# Designing a nanobody against a molybdenum metabolism regulator

The target is a molybdenum metabolism regulator from Bacillaceae, or possibly one domain of it. The binding site is a mostly helical surface, where alanines, leucines and aromatic side chains lie beside polar and charged residues.

Target sequence: MNKQQFWQLIEQSNKQEEPIEWLTETLAQKEVAEIVDLEYYFQTFQQESYQSRLWAAAYLLMDGCSDDTFDYFCGWLIIQGEETFHKVLESPEYLAAYITEENLGEEGYPQNEELLTAGFDACTLKKTGDIK

Starting nanobody sequence: EVQLVESGGGLVQPGGSLRLSCAASGRTDSPLIMGWFRQAPGKGRELVASILAEGDLTYYPDSVEGRFTISRDNAKRMVYLQMNSLRAEDTAVYYCAALTTYTSRHEYDYWGQGTQVTVSS

Co-folded model of the target and the binder:
């Protein structure tokens, strides 16, 4: 799996009723090496998100931000797709025009914890036929 | 060090308007976030508006959404709070605050001394 294929898979997941569930099930059908590549790209983009300006935007939007909730914010941001991800990293104020009720996560916050474990869950599903 | 000085508080009738100002002085470190807080007698301090130091991203709690507007003028080192449709429950001391660095504490690190706003008939 290359970088372009990573983003294509992310953007396909956004068309689904349950994006992370679909992503996990789709990954479980791939070779383990491709699941590892997806996890590598996710961690790479999450590391790129560790910037003071992005932290400030997350802090403002969520009325506070812990290390854990910042990681969930990064998951939410990555699942929005490649274009949104890069625009927000360049100019976090883009979030003011981007955010709607429809694209927020649980509790009305820009958070997605489930993306952080999608690779692990896919490997578990592949081995057992069930998510642990 | 950064010093924050609020002004513009006072007595106003219900339904009236006030504009608060916050002047920043001292070190020229750019804050990450500027905010307005208020504290009514016998209550905890609560956020009423915040704004990124760069750009137009803002936050308001439901209690003031649509009535209060935060803005800034970085050239003058000023932050403003426009308060419209004021109610008796808006009576409080209003504080300007700055979040200047990312820290593990996740708290605003500079505070003004406050300006009193009283909404009364």

All structures and binding effects here are computed predictions, not laboratory measurements. Numbering runs sequentially along each chain, rather than by an antibody scheme.

The starting binder uses all three of its binding loops. CDR1 and CDR2 meet over target A56 and L60, while CDR3 covers target W55, Y59 and the stretch from C65 to D67. Each trial makes one or two replacements in the best design so far.

Trial 1. Y108M replaces a CDR3 tyrosine that only grazes target Y59. The prediction is that this renders the binder less potent at binding than the starting design. No reliable bound arrangement emerges, and so light a contact does not explain the loss, though the ring may help support the loop. Y108 stays.

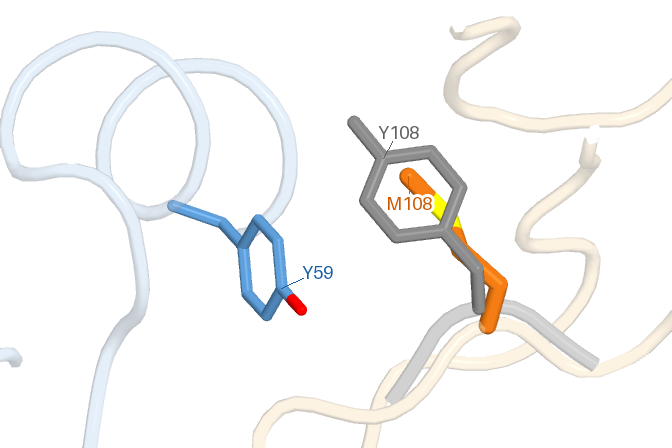
Y108M beside target Y59, with the old side chain in gray, the new one in orange and the target in blue. Only one of the repeated predictions is pictured each time, with dashes for its possible hydrogen bonds; the description keeps to bonds found in a majority of the models.

Trial 2. I33V/H106T changes two loops. In CDR1, I33 rests on target A56, Y59 and L60. In CDR3, H106 lies against target C65 and S66 and hydrogen-bonds to target Y59 and C65. One would expect this variant to bind more weakly than the starting design. V33 reaches only target A56, T106 keeps only the backbone bond to target Y59, and binder Y102 gains contact with target S52 but loses its bond to D67. Both smaller side chains probably leave surface uncovered, and neither is kept.

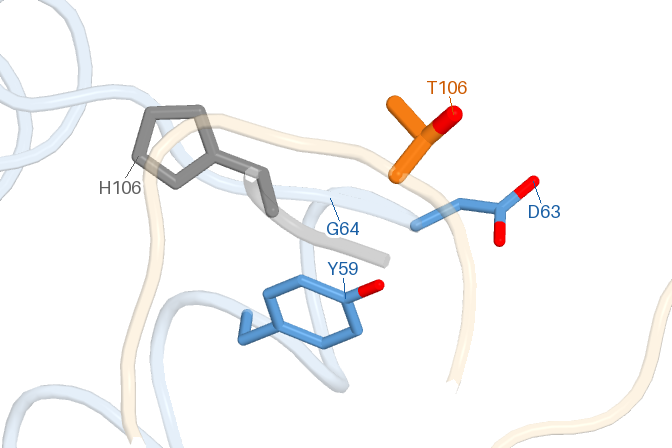
H106T near target Y59, D63 and G64, with the old binder laid onto the new pose.

Trial 3. I33M/E54K alters the same CDR1 isoleucine and a CDR2 glutamate that forms a salt bridge with target R53. The binder bearing both is predicted to engage the target far less tightly than the starting design does. It cannot be placed with confidence. Lysine may repel target R53, and flexible methionine may fit less neatly than isoleucine, but their effects cannot be separated. Both are dropped.

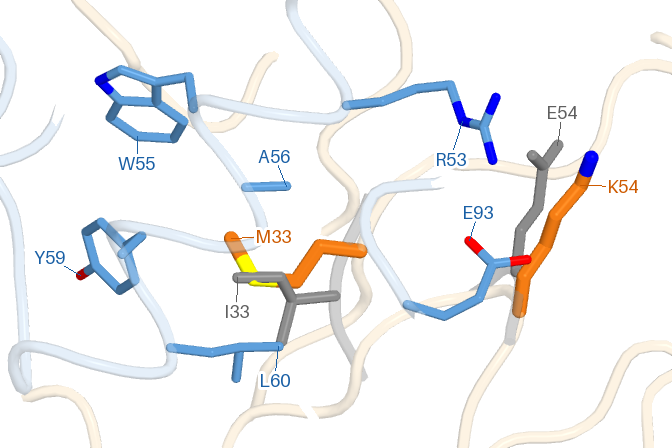
I33M/E54K with target R53, A56, Y59, L60 and their neighbors.

Trial 4. L57F/S104G replaces a CDR2 leucine nestled among target A57, L60, L61 and A96, and a CDR3 serine with no steady contact. By prediction, this mutant should bind far less avidly than the starting design. Its position on the target is uncertain. A rigid ring may be too bulky for the leucine's niche, although this pair alone cannot show which replacement matters. The starting design stands.

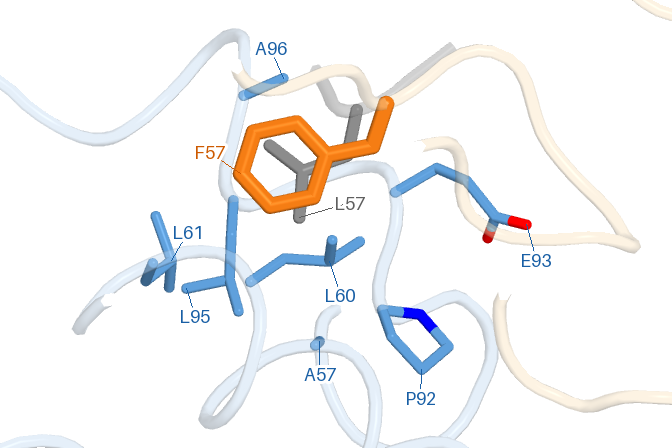
L57F among target residues including A57, L60, L61 and A96.

Trial 5. Y102W/H106R changes two CDR3 residues. Y102 leans on target W55 and hydrogen-bonds to D67, while H106 holds target Y59, C65 and S66. The pair is predicted to make the binder more potent at binding than the starting design. W102 spreads across target Y50, Q51, S52, W55 and F70, whereas R106 only brushes target Y59, D63 and G64. The broader ring plausibly outweighs the lost hydrogen bonds, though neither replacement is tested alone. Both are carried forward.

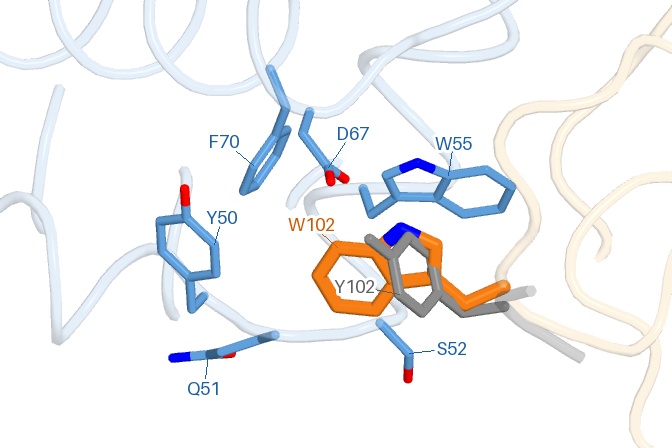
Y102W with target Y50, Q51, S52, W55, D67 and F70.

Trial 6. T100V/T103G replaces two CDR3 threonines. T100 has no steady contact, and T103 lightly touches target W55 and C65. One would expect the variant to bind more tightly than the best design so far. V100 still has no steady partner, G103 skims target W55 and D67, and binder W102 loses contact with target F70. These contacts do not explain the gain, which may come from how the loop folds. Both replacements are kept.

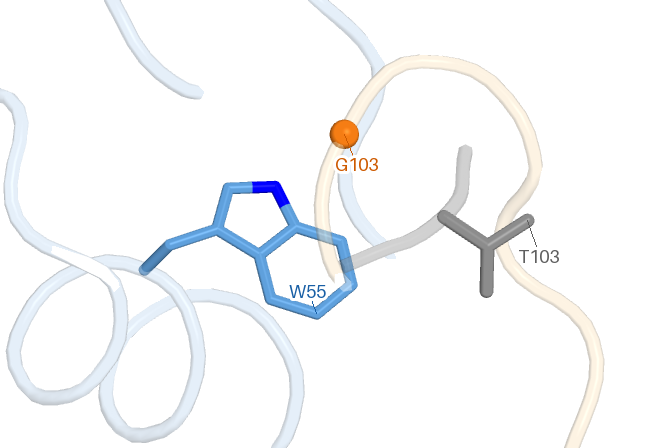
T103G beside target W55.

Trial 7. Y108W enlarges the CDR3 tyrosine, which by now sits against target Y59. In the model, this binder engages the target about as tightly as the best design so far does. W108 keeps that packing and adds a hydrogen bond to the same residue. Binder S104 gains a bond to target D67, but binder R106 loses a backbone bond it has been making to target Y59. The changes may roughly cancel, and Y108 stays.

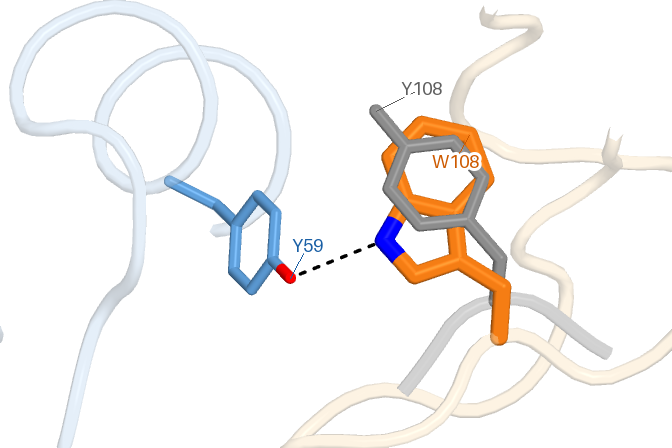
Y108W beside target Y59.

Trial 8. G55T/Y59E changes CDR2, where G55 grazes target E93 and the binder's own Y59 lies on target L60 and D63. The mutant is expected to bind far less avidly than the best design so far. No dependable complex emerges. Glutamate would remove ring packing and bring negative charge near target D63, while threonine may strain a turn that suits glycine. Neither is kept.

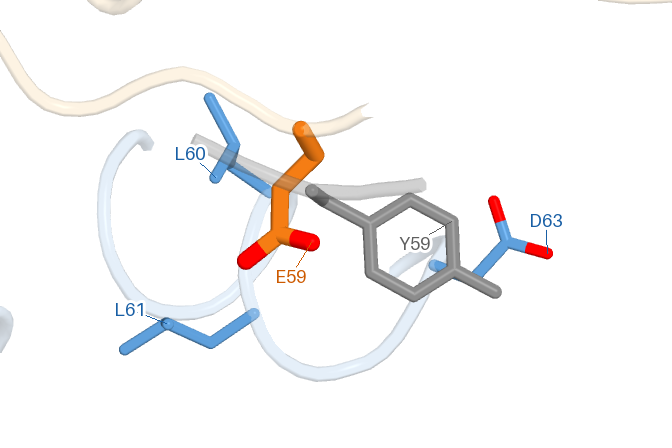
Binder replacement Y59E with target L60, L61 and D63.

Trial 9. S104G, now alone, removes a CDR3 side chain at a position in faint contact with target D67. The model suggests that this renders the binder more potent at binding than the best design so far. G104 hydrogen-bonds to target D67 through its backbone, perhaps because glycine lets the loop turn closer. It is carried forward. This also points to L57F as the likelier problem in trial 4, although CDR3 has changed since then.

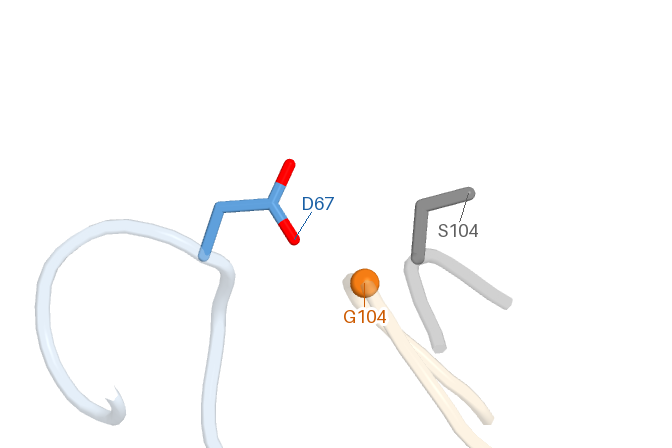
S104G beside target D67.

Trial 10. W102P/G103T replaces the CDR3 tryptophan covering target Y50, Q51, S52 and W55, and the glycine skimming target W55 and D67. One would expect this variant to bind far more weakly than the best design so far. P102 retains only target W55, and T103 makes glancing contacts. Binder L32 gains contact with target A56, but the losses elsewhere include binder G104's bond to target D67. A smaller contact surface and a stiffer loop are both plausible causes. The pair is dropped.

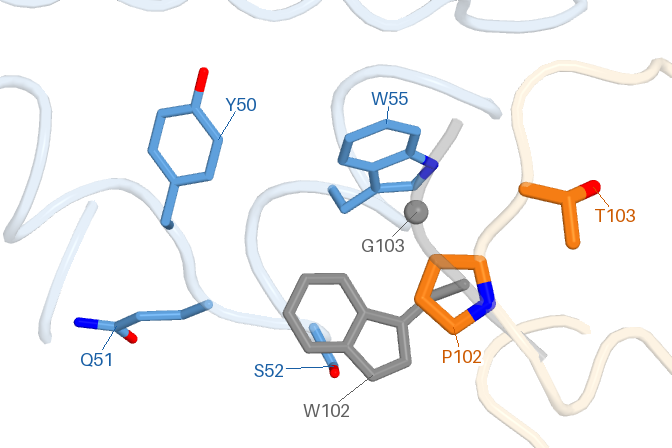
W102P/G103T with target Y50, Q51, S52 and W55.

Trial 11. P31I/E107S replaces a CDR1 proline with no steady contact and a CDR3 glutamate that just reaches target Y59. The resulting binder is computed to engage the target more tightly than the best design so far does. Contacts at both positions are essentially unchanged and offer no explanation. Freeing the CDR1 backbone might help, as might removing negative charge near an acidic target. Both replacements are kept.

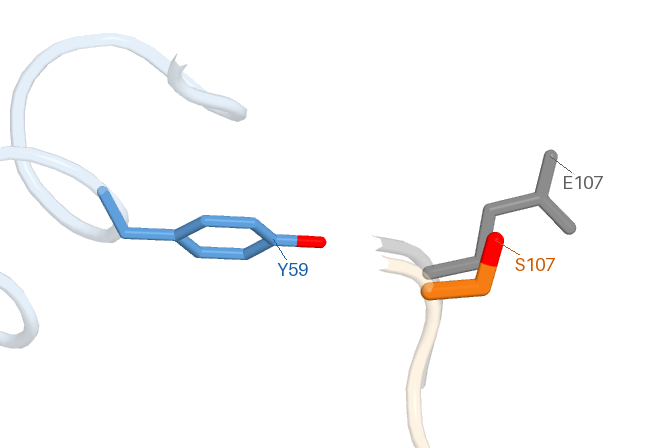
E107S beside target Y59.

Trial 12. L32T/L57K replaces two leucines. L32 in CDR1 touches target S52, and L57 in CDR2 sits among target A57, L60, L61, E93 and A96. By prediction, the mutant should bind far less avidly than the best design so far. The binder docks differently, with T32 lacking a steady partner and K57 lying against target Y40 and forming a salt bridge with target D37. A charged side chain probably suits the original, largely hydrophobic niche poorly. Both leucines stay.

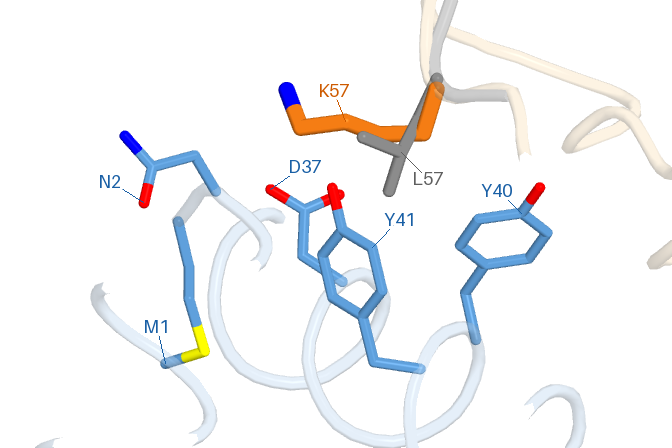
L57K near target D37, Y40 and Y41, with the old binder laid onto the new pose.

Trial 13. W102I/R106H changes the CDR3 tryptophan spanning target Y50, Q51, S52 and W55, and the arginine that now rests on target W55 and makes a backbone bond to target Y59. The pair is predicted to leave the binder far less potent at binding than the best design so far. I102 reaches only target S52 and W55, and H106 merely brushes target Y59. Binder G104 loses its bond to target D67, and binder Y108 its packing against target Y59. The larger residues may help seat the whole loop, and both stay.

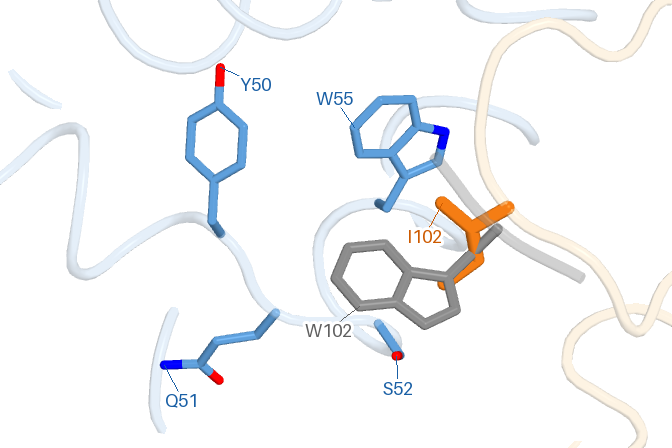
W102I with target Y50, Q51, S52 and W55.

Trial 14. I33F/G55K enlarges the CDR1 isoleucine on target A56, Y59 and L60, and the CDR2 glycine at the edge of target E93. One would expect the variant to bind far more weakly than the best design so far. The model finds no convincing placement. Phenylalanine may crowd the target helix, or losing glycine may distort CDR2 despite lysine's possible attraction to target E93. Neither is kept.

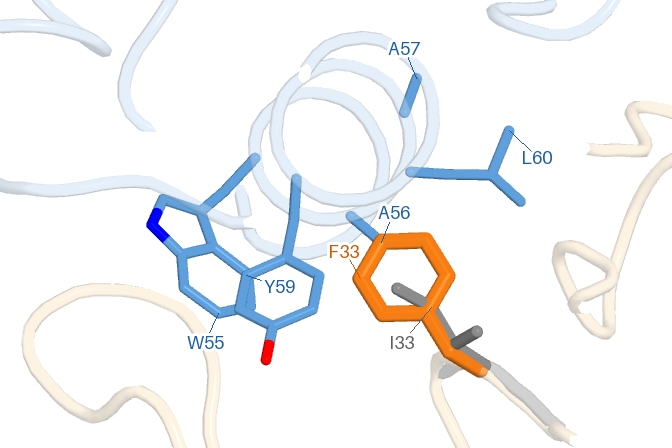
I33F near target W55, A56, A57, Y59 and L60, with the variant laid onto the earlier design's pose.

Trial 15. L57F/W102F puts phenylalanine in place of both the CDR2 leucine beside target A57, L60 and L61 and the CDR3 tryptophan over target Y50, Q51, S52 and W55. This binder is predicted to engage the target far less tightly than the best design so far does. Its bound arrangement is unresolved, as with L57F in trial 4. That again suggests crowding at binder position 57, though the smaller ring at 102 may contribute. The pair is dropped.

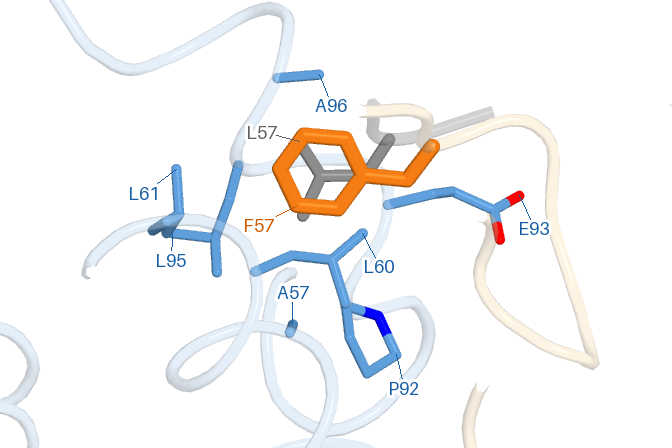
L57F with target residues including A57, L60, L61, E93 and A96.

The best design overall comes from trial 11 and carries P31I/T100V/Y102W/T103G/S104G/H106R/E107S. It is predicted to bind far better than the starting design, with a confidently modelled interface.

Final sequence: EVQLVESGGGLVQPGGSLRLSCAASGRTDSILIMGWFRQAPGKGRELVASILAEGDLTYYPDSVEGRFTISRDNAKRMVYLQMNSLRAEDTAVYYCAALVTWGGRRSYDYWGQGTQVTVSS

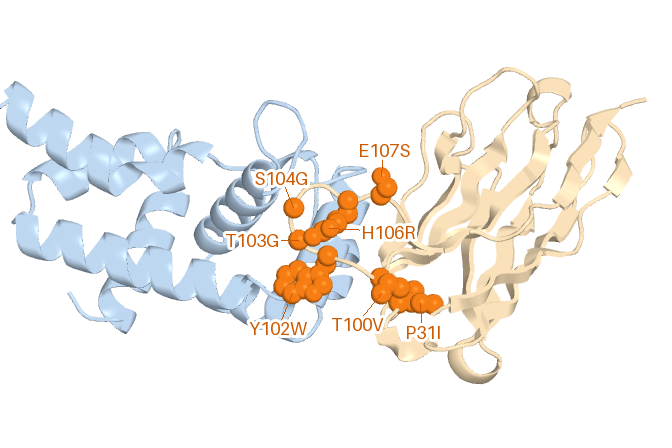
The final complex, with the target in pale blue, the binder in pale orange and side chains that differ from the start as orange spheres.

The predictions favor medium-sized, branched hydrophobic side chains over target A56, A57 and L60, supplied by binder I33, L52 and L57. Binder S50 and Y59 add packing against target L60, and binder L32 meets target S52. In CDR3, they favor a broad tryptophan at 102 across target Y50, Q51, S52 and W55, followed by two glycines, with the second bonding to target D67. Binder L99, R106 and an aromatic residue at 108 complete the cover over target W55 and Y59.

The predictions argue against aromatic bulk at binder positions 33 and 57, a charge at 57 or 59, a smaller residue at 102, methionine at 108, and replacing G55. Most of those warnings come from paired replacements, so they are less certain for any single position.